The target is an MPN domain-containing protein from Leuconostoc.

Target sequence: MVKEKVEKFYNVLGYTEEKDIHTFQRYFPNNYNLNELTNDIVEDFLSHNPIANEALLLGIEIGRHVAHQRRPQLLNAKYSAEIGRFAQQQIGNLMQEQLSVALLDTQLNVIGWEVVFVGTLSQVQASPREIFQRVLKANAFGFMIAHNHPSGNIMPSNADITFSQRLATIGHQMDLRLFDSFVVTQNEYWSMSENQQLKKVI

Starting minibinder sequence: GENSMPEDEFFDALLPFLIEFPRIYDRAGRPPRHFELYRRFVLAVVSRPEGGFDDAAAEEATREVRALNPELGDLFQSFLDQIR

Modelled complex:
Amino acid sequence: MVKEKVEKFYNVLGYTEEKDIHTFQRYFPNNYNLNELTNDIVEDFLSHNPIANEALLLGIEIGRHVAHQRRPQLLNAKYSAEIGRFAQQQIGNLMQEQLSVALLDTQLNVIGWEVVFVGTLSQVQASPREIFQRVLKANAFGFMIAHNHPSGNIMPSNADITFSQRLATIGHQMDLRLFDSFVVTQNEYWSMSENQQLKKVI
Amino acid sequence: GENSMPEDEFFDALLPFLIEFPRIYDRAGRPPRHFELYRRFVLAVVSRPEGGFDDAAAEEATREVRALNPELGDLFQSFLDQIR
């Protein structure tokens, strides 16, 4: 949990009293959103413990910088975690179900990530047409899909499995492989390939 | 739209087309231009999210492929007629 890591940060610097973590929580209550802070608010936060709080903000900035690196390459089930976590970051906390497609080149680099806007609160009504339109327009080698469950239930429905398998079947006939299908929530991802539910299409 | 076909009905019609194309393509010796026109055609017929399609682009791809391979021209036209 982020709170525990911030507490450990202060403890490593020798600040064992709770005032520093309580100050941090007052300025960063739940979303840890630095973009909403004015310079005056940042300076006020820093004034409470100038050295530790500057180091903390620099650490957060370095972490954000690292997170802006290029999308991962995905080749097999070992790398599904990288795409699953990326999808979780992109759509895992949304209050409305959405489906996204990851577009892949011949080296399995992600060359695009597009949100397909179909759905209701309880299920995604994705059109295979809209997915294949995006895949074909990008001249992609292959693709992956991901959708979120706002309820927090990580398990796919039977409809989710059937839809993904239908995409795989249709895609195969166009020489466009569906490499994986993900369900994501705020805290986790589920991979159809990792769970051996994406059947090989011949 | 008037020309909208239910999603399942559209893909039931599309799958036989997708299966037959490789057979003709293989017999023709797999020319790269035939495959390029095939992909352009498929993109055209799936381009509209409401179940319609890019009819002009589909017609153009059909005309171009027919000039190269009349059997593919007939295949493309037959599917196009089916979804209109």

All structures and binding outcomes here are in silico predictions, a model's assessment of the interface rather than measurements.

The first round evaluates L43F, and the predicted effect on binding is unfavorable. On the binder's second helix, L43 lies against target residues Q133, L136 and K137. With phenylalanine there, the binder cannot be placed reliably, so there are no new contacts to read. The ring may be too bulky for the site. The starting design stays.

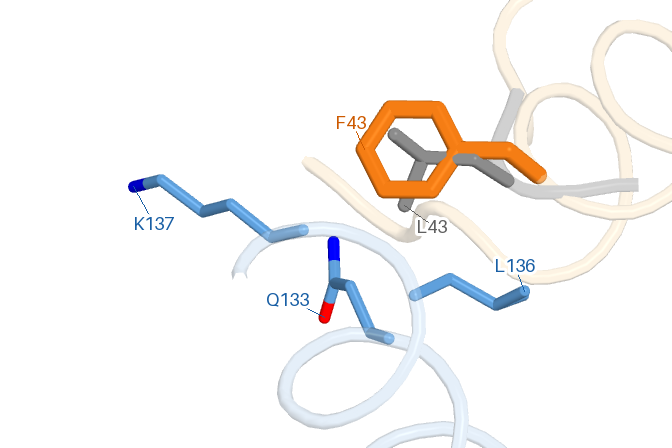
L43F beside target Q133, L136 and K137, with the old side chain in gray, the new one in orange and target residues in blue. The close-ups each come from a single predicted structure, whose polar contacts are dashed; only those that persist from model to model count as bonds in the text.

The next round combines F11P and L18K on the first helix, and the modelled effect on binding is negative. F11 normally covers target P128, R129 and I170, while L18 meets target Q173 and M174. The variant has no dependable pose. Proline could disrupt the helix and lysine could put charge into a nonpolar contact, but their effects cannot be separated.

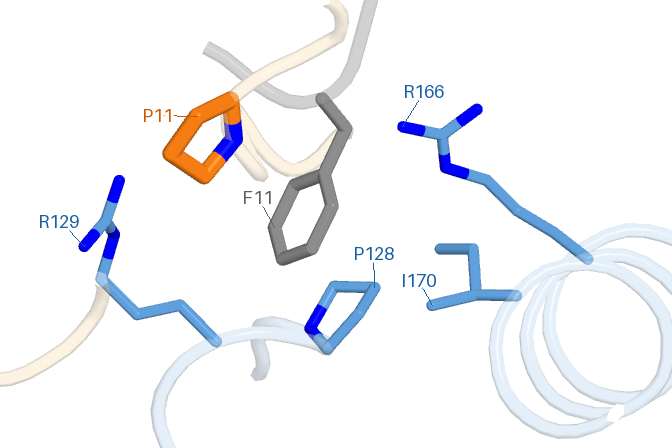
F11P with target P128, R129, R166 and I170.

On this prediction, Y38M would make binding much stronger. The tyrosine on the second helix donates a hydrogen bond to the backbone of target Q173; methionine gives that up and packs against target M174. Its neighbors engage too, binder F35 settling on target M174 and D175, and binder R39 on target L136. My reading is that a slimmer, flexible side chain lets the helix seat more closely. This becomes the best design so far, and M38 is carried forward.

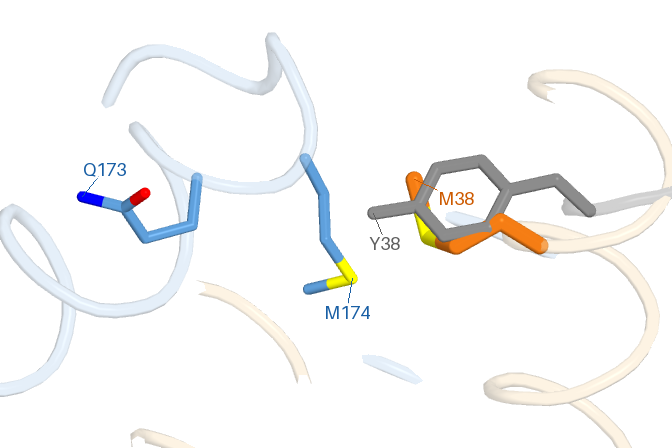
Y38M next to target Q173 and M174.

The V42M variant is predicted to be a worse binder than the best design so far. One turn along from binder M38, V42 touches both L136 and M174 of the target, whereas methionine keeps only M174. The compact, branched valine seems better shaped to sit between the two, and it stays.

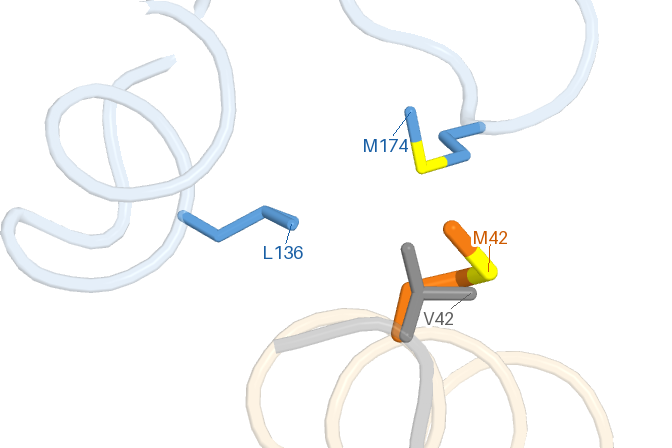
V42M with target L136 and M174.

For M5L with F35Y, we'd expect weaker binding than for the best design so far. In the binder's N-terminal loop, M5 only grazes target R129, and leucine finds no lasting partner. Tyrosine at 35 exchanges packing on target M174 and D175 for a hydrogen bond to the M174 backbone. The binder shifts, its S47 backbone gaining a bond to target Q133 while its R39 loses those to the target's M174 and D175 backbone. That looks a poor trade, though neither substitution is tested alone.

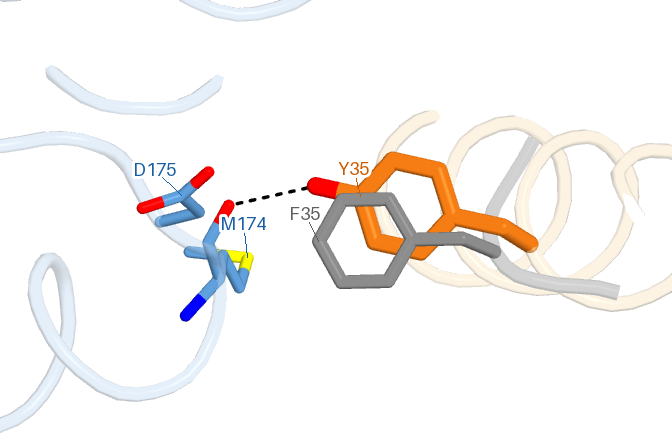
F35Y beside target M174 and D175.

When L18N is evaluated, the computed call on binding is strongly unfavorable. In the best design so far, L18 reaches from the first helix to target I170, Q173 and M174. With asparagine, no trustworthy placement emerges. The two side chains branch similarly, which suggests that hydrophobicity is what matters: an amide is costly to bury against isoleucine and methionine.

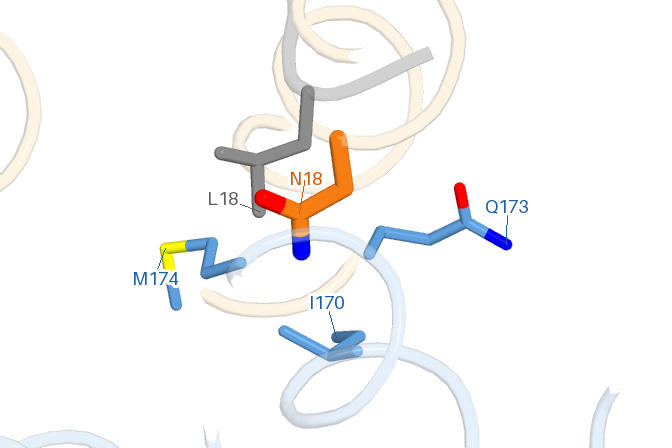
L18N with target I170, Q173 and M174.

The predicted effect of D8E with F35I on binding is negative. Binder D8 forms a salt bridge with target R166, while the glutamate holds no steady contact. Isoleucine at 35 still lies on target M174 and D175, but the pose moves. Either the missing bridge or the change from a flat ring to a branched side chain could be responsible.

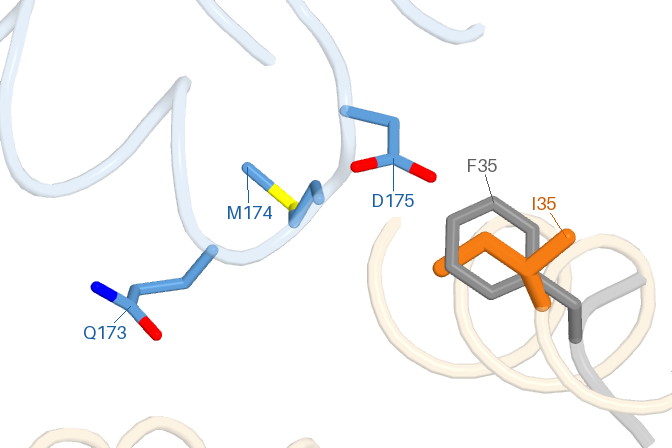
F35I near target Q173, M174 and D175.

As modelled, N3L together with P22N would make binding much stronger. In the N-terminal loop, position 3 goes from no stable contact to brushing target R129. On the first helix, P22 hardly reaches target Q173, whereas asparagine hydrogen-bonds to both its backbone and its side chain. Along that helix, I19 now meets target Q173, L15 meets target T169, and the D8 backbone bonds to target R166, although binder F10 and L43 lose their packing on target R129 and Q133, respectively. Replacing a helical proline with a hydrogen-bonding residue is the likelier explanation, but this round does not isolate it. Both substitutions join Y38M in the best design so far.

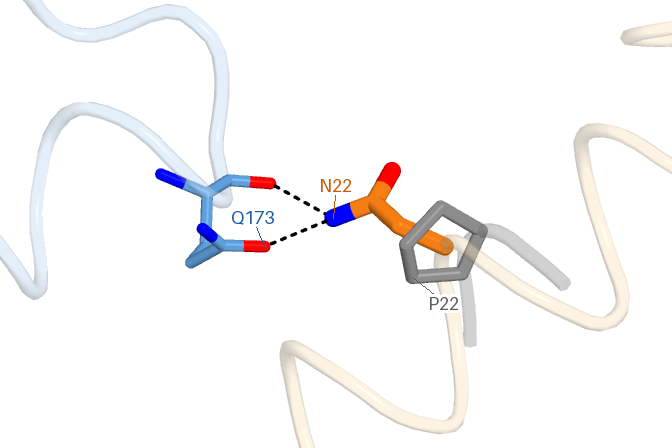
P22N beside target Q173.

The G52D variant is predicted to be a far worse binder than that design. G52, in the loop after the second helix, bonds through its backbone to target R129, and aspartate loses this contact. The pose changes: binder E7 lets go of target R129 and the D8 backbone of target R166, while the binder's N-terminus finds target H149, E97 and S122. Glycine probably permits a close approach or loop geometry that aspartate cannot match, even with a charge complementary to arginine.

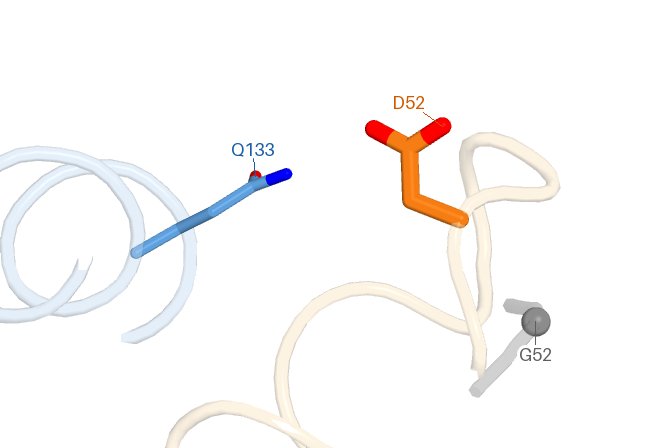
G52D near target Q133, with the old binder superimposed on the new pose.

With F10Y and R48W together, we'd expect binding to be far weaker than in the best design so far. On the first helix, tyrosine turns a glancing contact with target R129 into real packing. In the loop, tryptophan loses the backbone hydrogen bond that R48 makes to the same arginine. Again binder E7 releases R129, the D8 backbone releases target R166, and the N-terminus bonds elsewhere. Added bulk may disturb the arrangement around R129, though either substitution could be the cause.

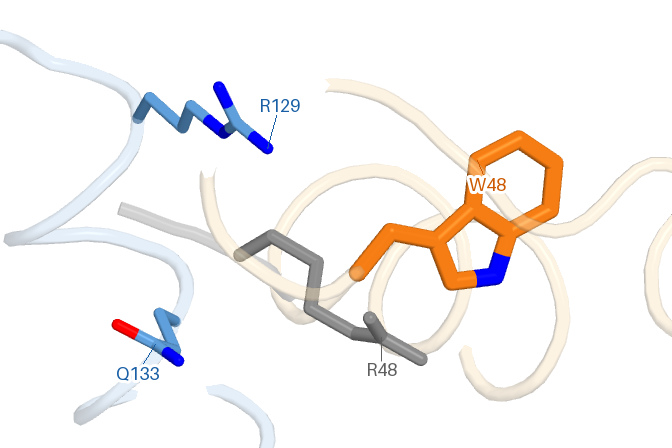
R48W with target R129 and Q133.

The next round evaluates D8E alone, and the call on predicted binding is neutral. Glutamate keeps the backbone hydrogen bond to target R166 but loses the salt bridge, which therefore seems dispensable here. That points toward F35I as the liability in the earlier pair, with the caveat that the background has since changed. D8 is retained.

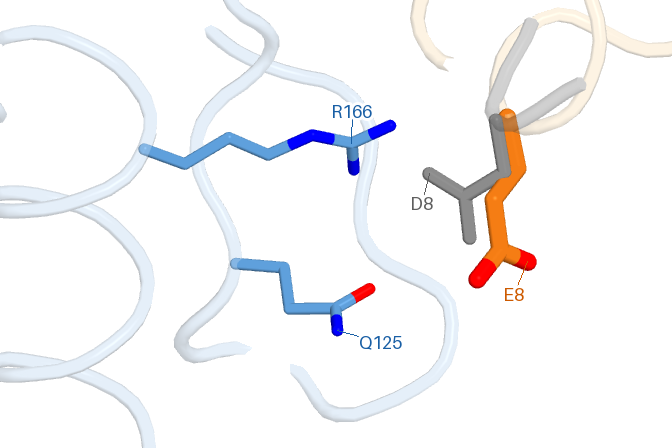
D8E with target Q125 and R166.

The computed effect of L15E with F35V on binding is negative. L15 rests on target T169 and I170; glutamate keeps I170 and forms a salt bridge with target R166, while binder D8 loses its hold on that arginine and binder I19 leaves target Q173. Valine at 35 gives up target M174 and only skims D175. The new bridge appears merely to replace an old one while packing is lost on both helices, so I cannot assign the loss to one substitution.

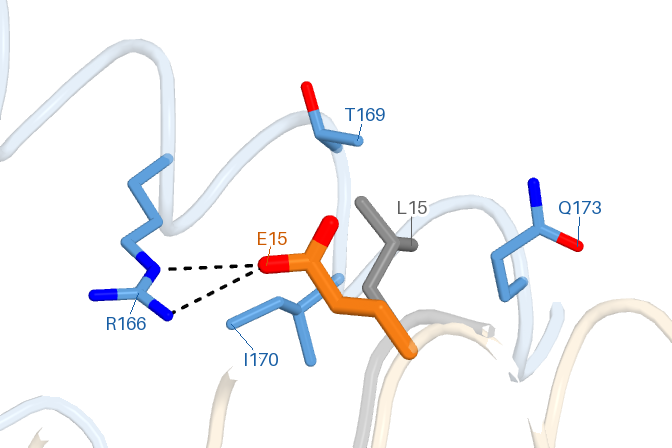
L15E among target R166, T169, I170 and Q173.

On this prediction, D12G would make binding no different. D12, on the first helix, forms a salt bridge with target R166, which glycine scarcely contacts. Elsewhere, binder L43 gains packing on target Q133 and K137, while the backbone bonds from binder V46 to Q133 and binder R48 to target R129 disappear. With D8 also available to R166, this acid may be redundant. The substitution is not kept.

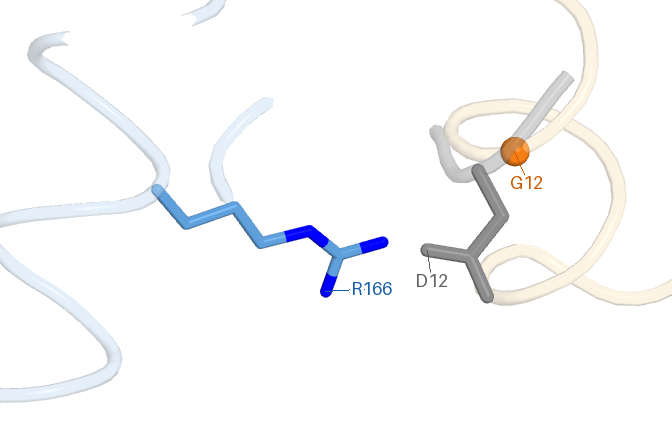
D12G beside target R166.

The L15V variant is modelled as about as good a binder as the best design so far. The shorter valine only just reaches target T169 and I170, where leucine packs, and the backbone of binder R48 picks up a bond to target Q133. Close packing at 15 appears not to be essential, at least with a nonpolar replacement. Leucine stays.

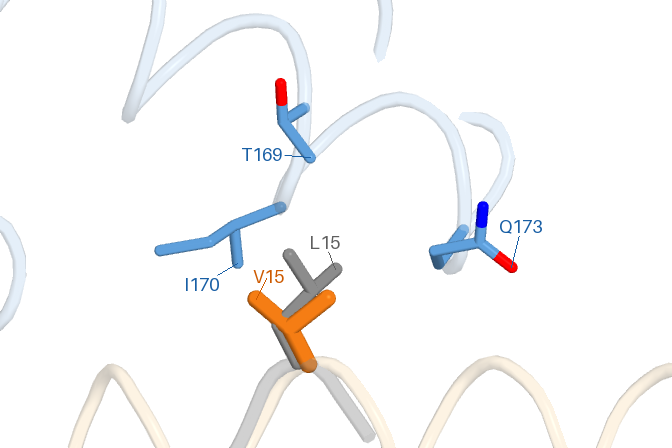
L15V with target T169, I170 and Q173.

For V46Q, we'd expect much weaker binding than for the best design so far. At the end of the second helix, V46 packs against target R129 and Q133 and bonds to both through its backbone. Glutamine still touches Q133, but replaces those bonds with one to the R129 backbone. Binder F10 and F11 gain packing, while E7, L15 and L43 lose theirs on target R129, T169 and L136, respectively. A polar amide here plausibly unsettles the seating of both helices.

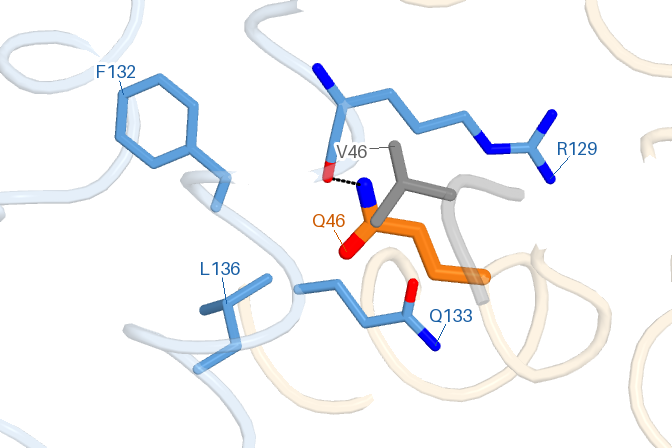
V46Q among target R129, F132, Q133 and L136.

Evaluating V46L at the same position gives a neutral prediction for binding. Leucine preserves the backbone bonds to target R129 and Q133 and the packing on R129, and leans on target F132 in place of Q133. Binder E7 loses its packing on R129 and G52 its bond to it, at no evident net cost. Compared with glutamine, this suggests that nonpolar character matters more than exact size. It also suggests that the lost G52 bond alone does not explain G52D. Valine is kept.

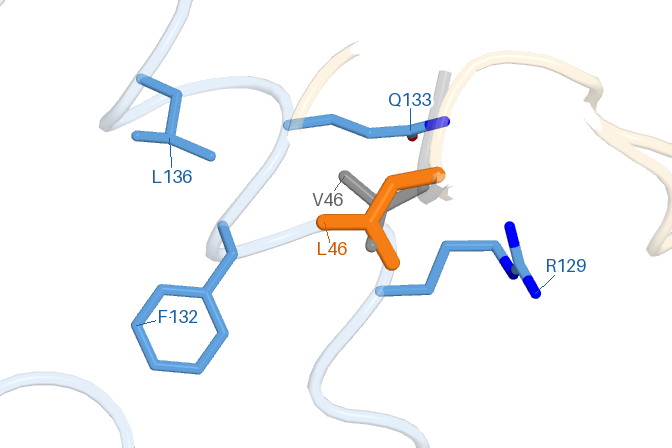
V46L among target R129, F132, Q133 and L136.

The modelled effect of R39K on binding is neutral. From the second helix, R39 lies along target L136 and L176 and hydrogen-bonds to target N139 and the backbone of M174 and D175. Lysine keeps the packing and none of the bonds, so the aliphatic stem may be the useful part of this residue. Arginine remains.

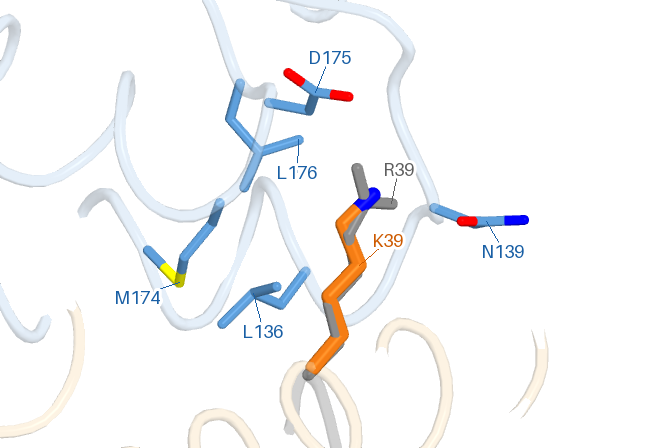
R39K with target L136, N139, M174, D175 and L176.

By this prediction, E7D with L18V would make binding weaker. On the first helix, E7 both packs against target R129 and forms a salt bridge with it. Aspartate keeps the bridge and adds a hydrogen bond to target S127, but loses the packing and sits near the like charge of target E130. Valine at 18 still meets target Q173 and M174. Binder L43 gains target K137, and the R48 backbone loses its bond to R129. Repulsion at 7 or a looser fit at 18 could each contribute, and neither substitution is kept.

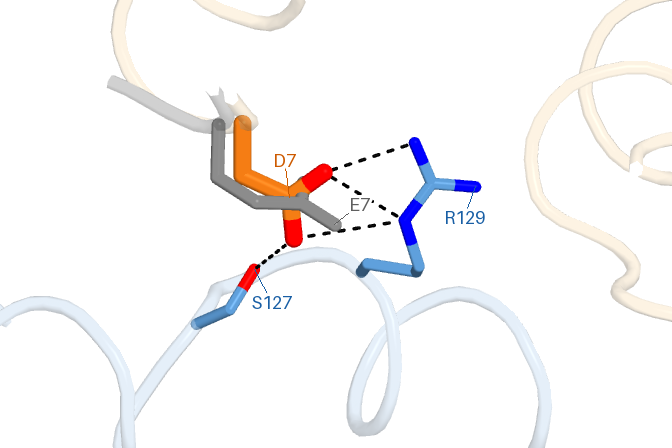
E7D beside target S127 and R129.

The best design overall carries N3L, P22N and Y38M, has a confidently modelled interface, and is predicted to bind far better than the start.

Final sequence: GELSMPEDEFFDALLPFLIEFNRIYDRAGRPPRHFELMRRFVLAVVSRPEGGFDDAAAEEATREVRALNPELGDLFQSFLDQIR

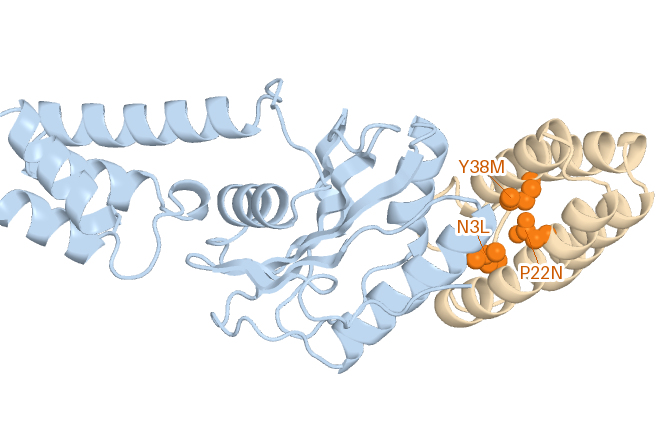
The whole final complex, with the target in pale blue, the binder in pale orange and the side chains that differ from the start as orange spheres.

The predictions favor a binder that lays nonpolar side chains from two helices across target L136, I170 and M174. That means leucine at binder position 18, methionine rather than tyrosine at 38, compact valine at 42, and leucine rather than phenylalanine at 43. Phenylalanines at 11 and 35 also look worth keeping, although they are only ever replaced in paired substitutions. At the edge of this patch, the predictions favor asparagine at 22, introduced alongside L3, as a hydrogen-bonding partner for target Q173.

The other anchor is target R129, held by binder E7 and the backbone of V45, V46, R48 and G52. Here the models prefer valine or leucine at 46, glycine at 52 and, on paired evidence, glutamate at 7. They are more forgiving of losing either salt bridge to target R166, of valine at 15 and of lysine at 39. What they disfavor is a polar side chain at 18 or 46, added bulk at 42 or 43, aspartate at 52, and the combination of larger aromatics at 10 and 48. Extra polar contacts are no guarantee of better predicted binding when they come at the expense of this packing or of the hold on R129.